# Antibody Fv variants against IspD

The target was 2-C-methyl-D-erythritol 4-phosphate cytidylyltransferase (IspD) from Wigglesworthia glossinidia brevipalpis.

Target sequence: MINHPEIIVIFPAAGIGKRMGYKYPKQYIKIKNKTILEHSISLFIDKIYVKKILIAINKKDYWFNKLSILKNKKINIVIGGKSRTESVISALKFVSKVDWVLVHDAVRPCLHKNDLNKLLKVINISPFGAILAAPIYDTVKKSYGNFISHTIKRNKLWRALTPQLFNLKILINCLKIITSKGEIITDESSALEKCGYKLNLVHGRSDNIKITYPEDLNFANFFINNIKE

Starting Fv, with heavy chain (HC) and light chain (LC) each numbered sequentially: VH: QVQLVQSGAEVKKPGSSVKVSCKASGGTFSNYAMHWVRQAPGQGLEWIGYIIPLFGIAQYNQKFKDKATITADESTNTAYMELSSLRSEDTAVYYCARQSWRGSSWLFDYWGQGTLVTVSS VL: DIQMTQSPSTLSASVGDRVTITCSASSSISNMHWYQQKPGKAPKLLIYAASSLESGVPARFSGSGSGTEFTLTISSLQPDDFATYYCQQHNSYPYTFGQGTKVEVK

The two are predicted to dock like this:
């Protein structure tokens, strides 16, 4: 009966966040009285096309069950793994009856609705999926120990962002193939690349930052103020 | 504050068509389903169908699938419903309503003021 | 299709009365709402998810029930409460409404 896309959103959130120097995982740091995790989820909660949100947490996570967002029936938790990829695979075991999956970083609280909308429109033109990405403006250097090896030509280079949109069956199959071969990947889109699938690049905003270092908290605080629904 | 403002009342002859508009302001348009509900004089509410503007995909109550055509224009934040081959039984107030999520449920949180369509010879 | 049947169809009451309206679903549902409609106006959401009060709705309104049987209660009727009330299932297509209960002055 339903003929519009239905989507499940996966948040890999099992990381510890050692680079931030905090006593607890960085996704639980608060900005404007909400955790970074809650900010990262909030854009997806009330969207008609979002069927379910799966959050992969660390098995020793003592902070998630204190969040009021757990009361929301769209929110479901799974136990993640030692890596981002293992956490996504764990969540995928609970995904069914949808054709599309979004994977979004638990520490990207500054996503704009217009970027999400541009990404989702790819469903109308691609059977495989797409990622948000932003151009690289700085000169890129390859290192050799502590020395510069050489400059990498930056035109046509992009920073991969999230959300990333994938055909569910293709993502599952590609992750199975890649992990069965013992190959190491840095993101889920690279699994599809290695399997020969053509993913779209969708130009996203540069302020869709991933909170990685303490100074990123100040940027996130500023950017969150400028997000209007 | 989300507001839904509908086009004005229409008087139509049998066999003609009418296009009712619903303009959204004060909130997001593309990511919410916009529904149409009718109410014949002295009668209850009947669900007609909806559109998700982001995808341009409409879904209809089977009763109305050959009567109504629902469209949306993201650039103007406006949903439309066209009723074809009008008959006197199509005389009703037609409402647009926005579907939203509240914790555990989908529901209609905002309604347009209604558009009276009168079909008479 | 899931049929929603309200009882009574019309109810005469005085200010201060306790008013009870029932709604039966033809099959078990988990997503139903109550709306108030005054003449010439659009429906207004009162109660969602059977029992949750919409923001700005007076505390004299309450909802209860589950499965196939649901109840809207007005604990002490006020002049502003003379209106028609609809239950609605939002569980499966086509979405359906009860036929309405008109609460009118006795």
């Amino acid at each position: 009966m339903i003929n519009h896309p239905e989507i499940i959103v996966i948040f890999p959130a099992a990381g510890i966040g050692k680079r931030m120097g905090y006593k607890y995982p960085k996704q639980y740091i608060k900005i404007k009285n909400k955790t970074i995790l809650e900010h990262s989820i909030s854009l997806f909660i009330d969207k008609i096309y979002v069927k379910k949100i799966l959050i992969a947490i660390n098995k020793k996570d003592y902070w998630f069950n204190k969040l009021s967002i757990l009361k929301n029936k769209k929110i479901n938790i799974v136990i993640g793994g030692k890596s981002r990829t293992e956490s996504v695979i764990s969540a995928l075991k609970f995904v069914s009856k949808v054709d599309w999956v979004l994977v979004h970083d638990a520490v990207r609280p500054c996503l704009h609705k217009n970027d999400l909308n541009k990404l989702l429109k790819v469903i109308n033109i691609s059977p495989f999926g797409a990622i948000l990405a932003a151009p690289i403006y700085d000169t890129v250097k390859k290192s050799y120990g502590n020395f510069i090896s050489h400059t990498i030509k930056r035109n046509k280079l992009w920073r991969a962002l999230t959300p990333q949109l994938f055909n569910l069956k293709i993502l599952i199959n590609c992750l199975k193939i890649i992990t069965s071969k013992g190959e190491i990947i840095t993101d889920e889109s690279s699994a599809l690349e290695k399997c020969g699938y053509k993913l779209n690049l969708v130009h996203g905003r540069s302020d869709n930052i991933k909170i990685t270092y303490p100074e990123d908290l100040n940027f996130a605080n500023f950017f969150i103020n400028n997000i209007k629904e | 504050q989300v507001q839904l403002v509908q086009s004005g009342a229409e008087v139509k002859k049998p066999g003609s068509s009418v296009k009712v508009s619903c303009k959204a302001s004060g909130g997001t348009f593309s990511n919410y389903a916009m529904h149409w509900v009718r109410q014949a004089p002295g009668q209850g509410l009947e669900w007609i169908g909806y559109i998700i503007p982001l995808f341009g995909i409409a879904q209809y109550n089977q009763k109305f699938k050959d009567k109504a055509t629902i469209t949306a224009d993201e650039s103007t934040n406006t949903a439309y419903m066209e009723l074809s081959s009008l008959r006197s039984e199509d005389t009703a107030v037609y409402y647009c309503a926005r579907q939203s999520w509240r914790g555990s449920s989908w529901l209609f949180d905002y309604w347009g003021q209604g558009t009276l369509v009168t079909v008479s010879s | 299709d899931i049929q929603m049947t309200q009882s009574p169809s019309t109810l005469s009451a005085s200010v201060g009365d306790r008013v009870t309206i029932t709604c039966s679903a033809s099959s078990s549902i988990s997503n139903m709402h109550w709306y108030q409609q005054k003449p010439g106006k659009a429906p207004k959401l009162l109660i969602y998810a059977a029992s949750s009060l919409e923001s700005g709705v007076p505390a004299r309104f309450s909802g209860s029930g589950s499965g196939t049987e649901f109840t809207l209660t007005i604990s002490s009727l006020q002049p502003d409460d003379f209106a028609t009330y609809y239950c609605q299932q939002h569980n499966s297509y086509p979405y359906t409404f009860g036929q309405g209960t008109k609460v009118e002055v006795k």

All structures and binding outcomes here were predicted by computation, and none was measured in an experiment.

## 1. HC N31Y

HC N31Y, in CDR-H1, was inferior by the score to the starting Fv, which remained the baseline. The mutation replaced a small amide with a large aromatic ring. Neither version could be placed reliably on the target, so there were no trustworthy contacts to explain the difference.

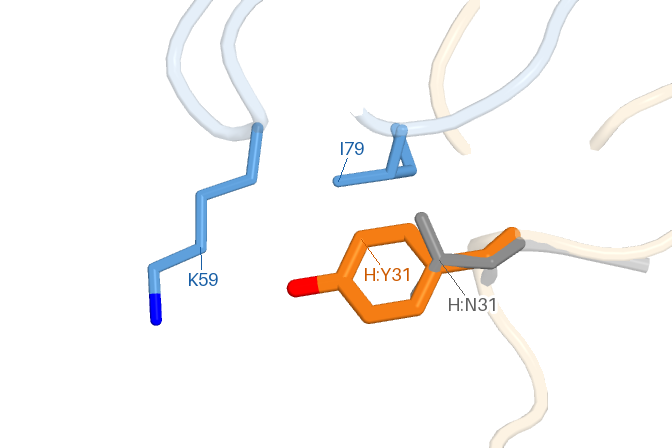
HC N31Y near target K59 and I79, with the old binder laid onto the new pose, the old side chain in gray, the new one in orange and target residues in blue. The close-ups each come from a single predicted structure, whose polar contacts are dashed; the discussion ignores those that don't recur across predictions.

## 2. HC W101Q

With HC W101Q, the modelled interaction probably got weaker, and the baseline was kept. Glutamine removed a broad aromatic surface from CDR-H3, the kind that often supplies packing at an interface. Both poses were uncertain, however, so I could not tie the result to any lost contact.

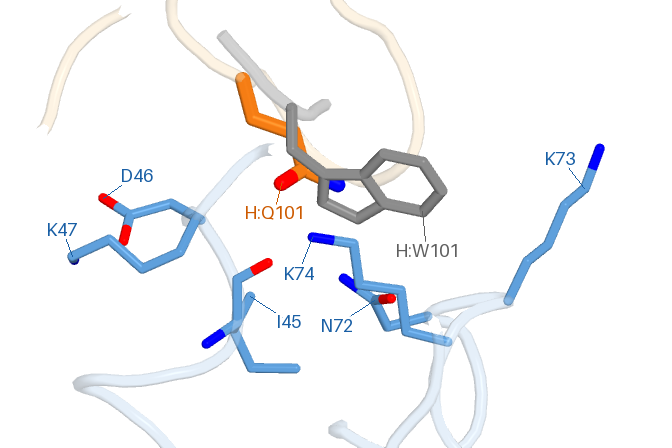
HC W101Q with target I45, D46, K47, N72, K73 and K74.

## 3. LC Y93V

The CDR-L3 mutation LC Y93V left the score essentially unchanged and was not carried forward. The Fv lacked a settled pose with either the aromatic ring or the small branched side chain, so this tie said little about what the position preferred.

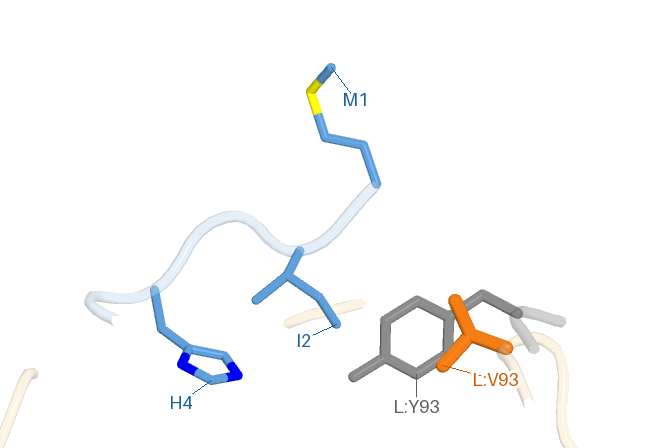
LC Y93V with target M1, I2 and H4.

## 4. HC N31D

HC N31D made the modelled interaction much stronger and became the new baseline. Unlike the starting Fv, this mutant had a well-defined pose, in which HC D31 lay against target K47 and formed a salt bridge with it.

Aspartate is nearly the same size as asparagine but carries a negative charge. That suggested charge pairing with the lysine as the source of the gain, something neither asparagine nor tyrosine could offer from this CDR-H1 position.

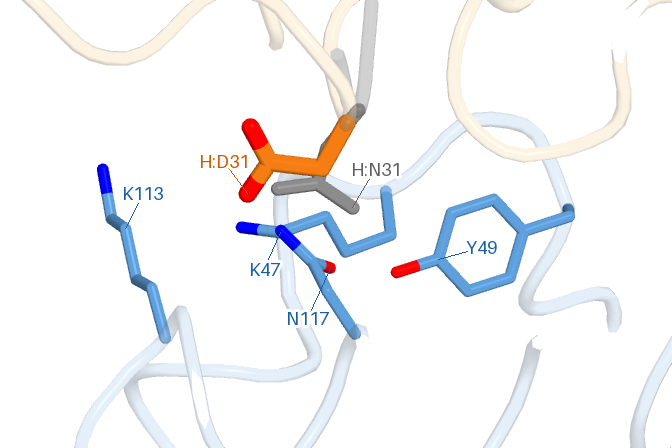
HC N31D with target K47, Y49, K113 and N117.

## 5. HC Q59V

HC Q59V, in CDR-H2, scored about level with the baseline, and glutamine was retained. HC Q59 had hydrogen-bonded to the backbone of target M1 and N3, made a further hydrogen bond to N3, and rested against I2. Valine gave up those bonds and packed against target I2 and H4.

Elsewhere, the HC A58 backbone lost its hydrogen bond to target N3 and HC W101 lost contact with target N72, while HC D31 gained packing and a salt bridge with target K113. The gains and losses may simply have cancelled.

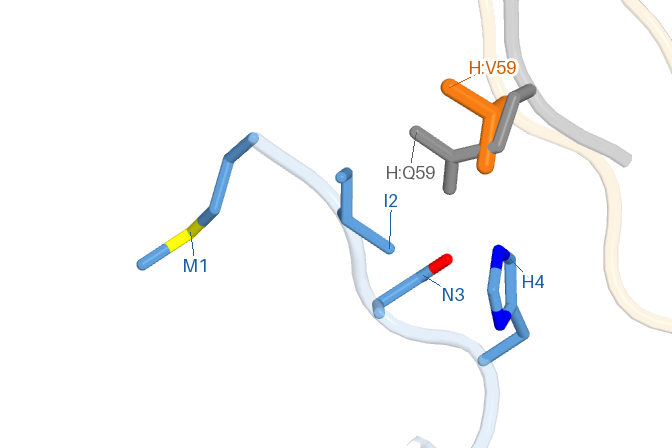
HC Q59V with target M1, I2, N3 and H4.

## 6. HC D31Q + HC A58T

The double mutant HC D31Q + HC A58T was far inferior by the score and was set aside. In the baseline, HC D31 had paired with target K47, and HC A58 in CDR-H2 had hydrogen-bonded through its backbone to target N3. The mutant had no dependable pose.

Loss of the charge at HC position 31 was a plausible cause, since neutral asparagine and tyrosine had also left the pose unsettled. The branched threonine could have disturbed CDR-H2 as well, and the two effects could not be separated.

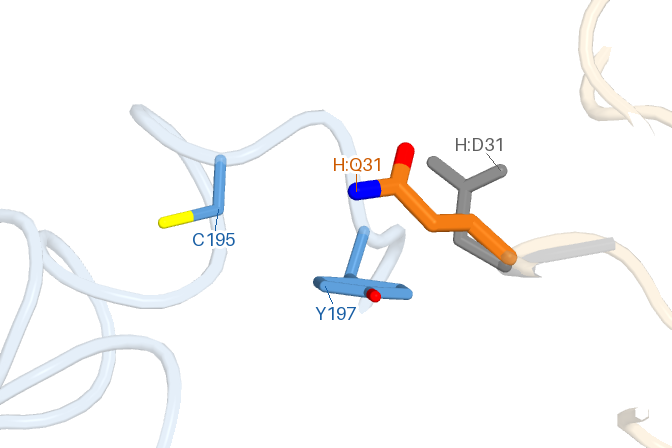
HC D31Q near target C195 and Y197, with the old binder laid onto the new pose.

## 7. HC D31F + HC W106F

Combining HC D31F + HC W106F weakened the modelled interaction sharply, so the baseline stood. HC W106, in CDR-H3, had spread across target D46, K47, I48 and K74, while HC D31 held its salt bridge to K47. After the mutations, the placement of the Fv became uncertain.

One phenylalanine removed the charge and the other shrank the aromatic surface. The result again fitted a need for an acid at HC position 31, although either mutation could have contributed.

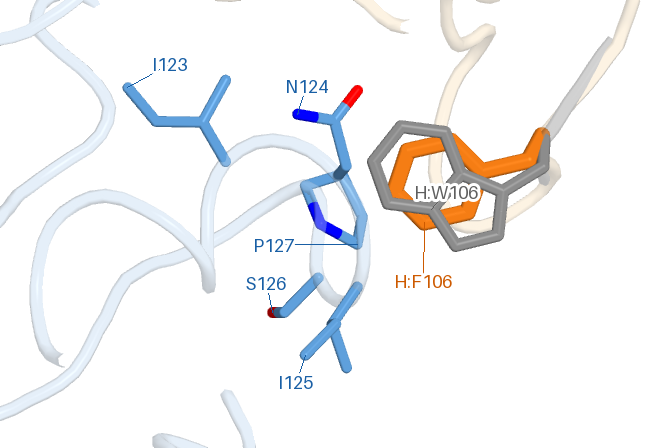
HC W106F near target I123, N124, I125, S126 and P127, with the old binder laid onto the new pose.

## 8. HC S105E + HC W106Y

HC S105E + HC W106Y was superior by the score, and both CDR-H3 mutations joined HC N31D in the baseline. HC S105 had made no consistent contact with the target, whereas the longer, charged glutamate reached target K73 and formed a salt bridge.

At HC position 106, tyrosine kept only the packing against target I48, but added hydrogen bonds to the backbone of target K47 and to K74. An acid and a hydroxyl-bearing ring seemed well suited to this lysine-rich surface. Because they arrived together, neither could take the credit alone.

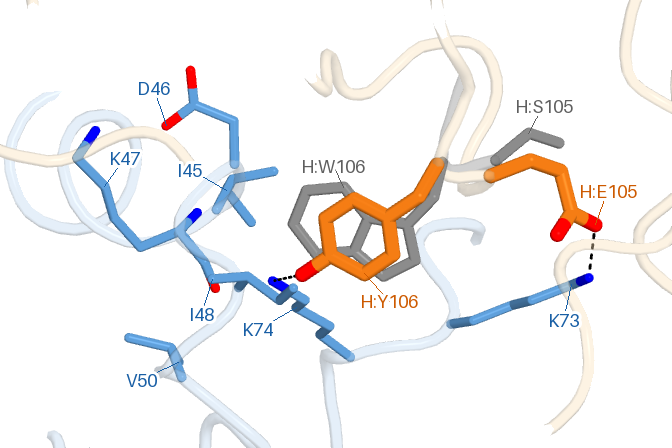
HC S105E + HC W106Y with target I45, D46, K47, I48, V50, K73 and K74.

## 9. HC F55Y

With HC F55Y, in CDR-H2, the modelled interaction got much weaker, and phenylalanine stayed. HC F55 had nestled against target P5, Y49 and L120, a largely hydrophobic patch. The tyrosine mutant could not be positioned with confidence.

The only chemical difference was a hydroxyl at the tip of the ring. I inferred that the patch either had no room for it or would bury it without a hydrogen-bonding partner.

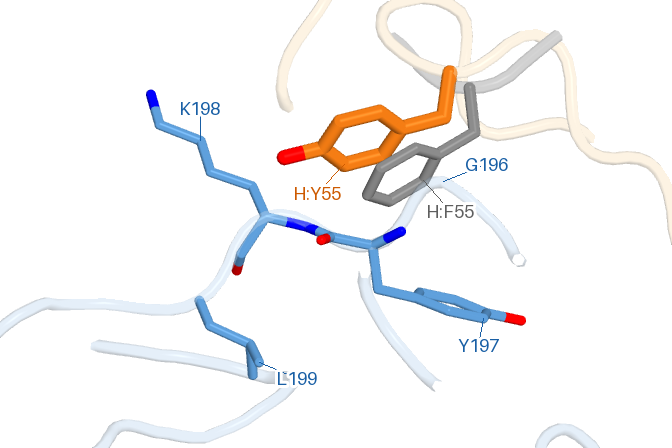
HC F55Y near target G196, Y197, K198 and L199, with the old binder laid onto the new pose.

## 10. HC L54F + HC E105S

By the score, HC L54F + HC E105S was far inferior, and neither mutation was kept. HC L54, in CDR-H2, had fitted between target Y49 and the helical residues N117, L120 and K121, while HC E105 had paired with target K73. No reliable pose remained in the mutant.

Serine could not make that salt bridge, and phenylalanine may have been too bulky against the helix. An earlier baseline had held a clear pose with HC S105, which cast some suspicion on HC L54F, though that baseline had also carried HC W106.

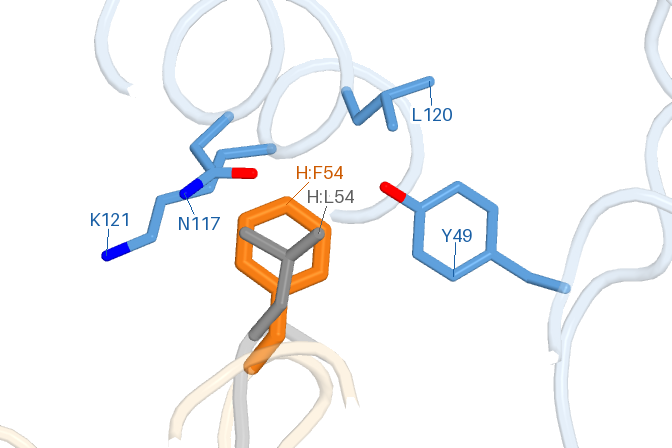
HC L54F with target Y49, N117, L120 and K121.

## 11. HC W101Y

HC W101Y strengthened the modelled interaction and entered the baseline. The CDR-H3 tryptophan had lain across target I45, D46, N72 and K74. Tyrosine preserved all of that packing and added a hydrogen bond to target N72.

The smaller ring was apparently enough to cover this partly polar site, with a hydroxyl that suited the neighbouring amide. A need for the ring would also fit the probable loss with glutamine in mutant 2.

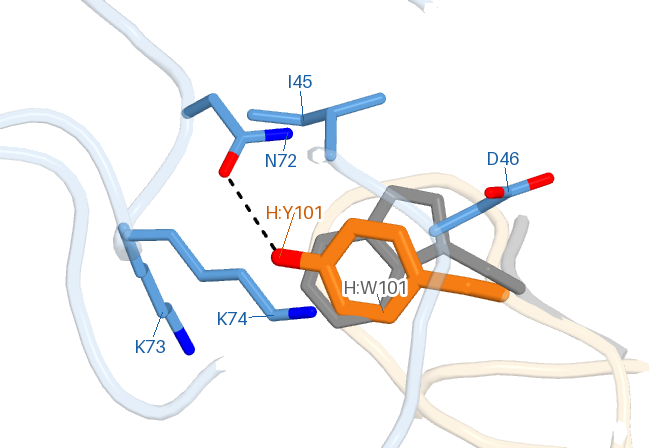
HC W101Y with target I45, D46, N72, K73 and K74.

## 12. HC L54Y

HC L54Y came out far inferior by the score, leaving the baseline as it was. Leucine had packed against target Y49, N117, L120 and K121, but with tyrosine the Fv no longer settled into a credible pose.

This time the loss belonged to HC position 54 alone. Taken with mutant 10, it suggested that the space beside the target helix accepted a branched aliphatic side chain more readily than a large, flat ring.

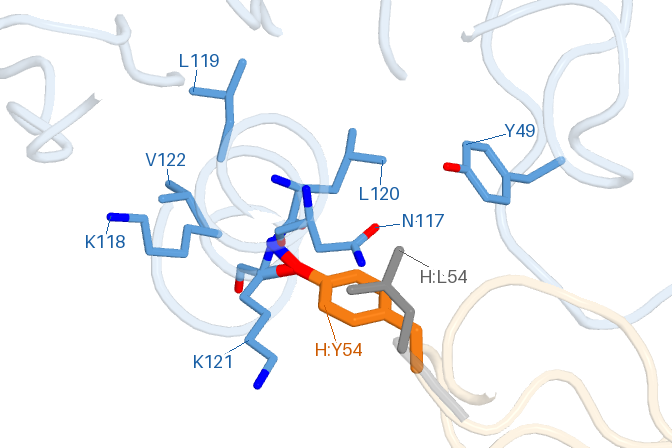
HC L54Y with target Y49 and N117 through V122.

## 13. HC Y101F

The modelled interaction got far weaker with HC Y101F, so tyrosine was retained. Phenylalanine still touched target I45 and D46, but lost the hydrogen bond to N72 and the packing against N72 and K74.

The change spread along CDR-H3. HC S104 gave up its packing and hydrogen bond to the backbone at target K73 and touched N72 instead, while HC Y106 lost contact with target I48. New contacts from HC D31 to target K113 and from HC K65 to target M1 did not compensate. Tryptophan had spanned the site without the N72 hydrogen bond, so my reading was that the smaller ring needed its hydroxyl to stay seated.

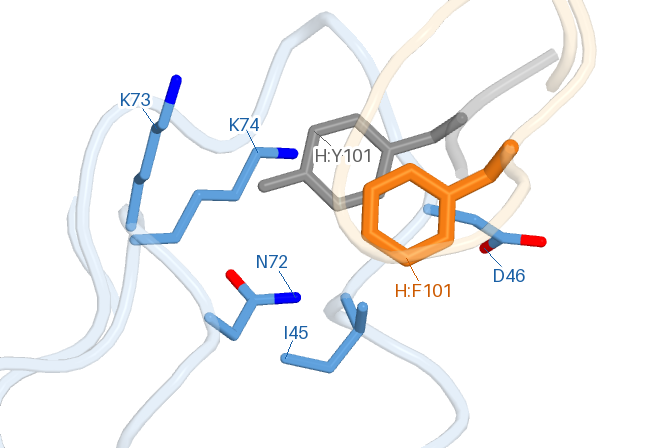
HC Y101F with target I45, D46, N72, K73 and K74.

## 14. HC T28Q

HC T28Q, in CDR-H1, made no appreciable difference to the score and was not adopted. Threonine had both packed against target K113 and hydrogen-bonded to it, whereas glutamine kept only the packing. That hydrogen bond therefore appeared to contribute little.

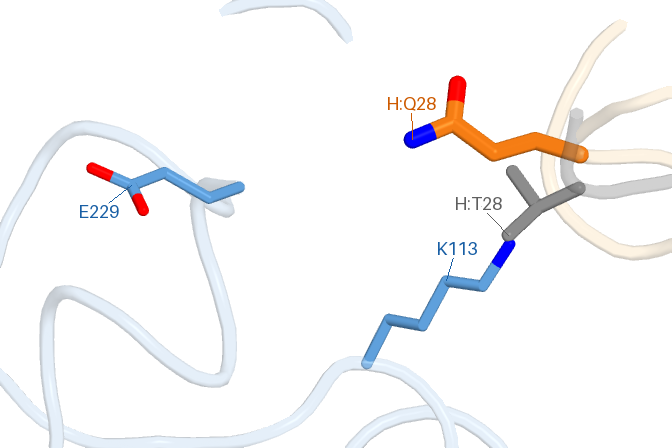
HC T28Q with target K113 and E229.

## The best design and what the target favored

The best design was mutant 11, carrying HC N31D + HC W101Y + HC S105E + HC W106Y. It was far superior to the start by the score, and its interface was predicted with confidence.

Final sequence: VH: QVQLVQSGAEVKKPGSSVKVSCKASGGTFSDYAMHWVRQAPGQGLEWIGYIIPLFGIAQYNQKFKDKATITADESTNTAYMELSSLRSEDTAVYYCARQSYRGSEYLFDYWGQGTLVTVSS VL: DIQMTQSPSTLSASVGDRVTITCSASSSISNMHWYQQKPGKAPKLLIYAASSLESGVPARFSGSGSGTEFTLTISSLQPDDFATYYCQQHNSYPYTFGQGTKVEVK

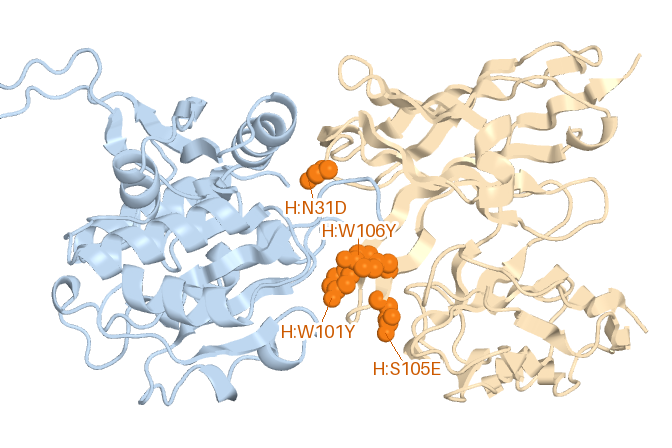
The whole final complex, with the target in pale blue, the binder in pale orange and the side chains that differ from the start as orange spheres.

The predictions favored an interface carried almost entirely by HC, with acids facing the target's lysines. Aspartate at HC 31, opposite target K47, was the clearest case. HC E105 paired with target K73, though its benefit was seen only alongside HC Y106. The framework residue HC E74 paired with target K121 but was never varied.

In CDR-H3, the predictions preferred rings that could both pack and hydrogen-bond: tyrosine at HC 101 for target I45, D46, N72 and K74, and tyrosine at HC 106 for target K47, I48 and K74. In CDR-H2, they preferred nonpolar side chains, with leucine at HC 54 and phenylalanine at HC 55 against the patch around target Y49 and L120. HC 28 and HC 59 each tolerated the one substitution tried.

The changes to avoid, by these predictions, were a neutral residue at HC 31, an aromatic ring at HC 54, an added hydroxyl at HC 55, and removal of the tyrosine hydroxyl at HC 101.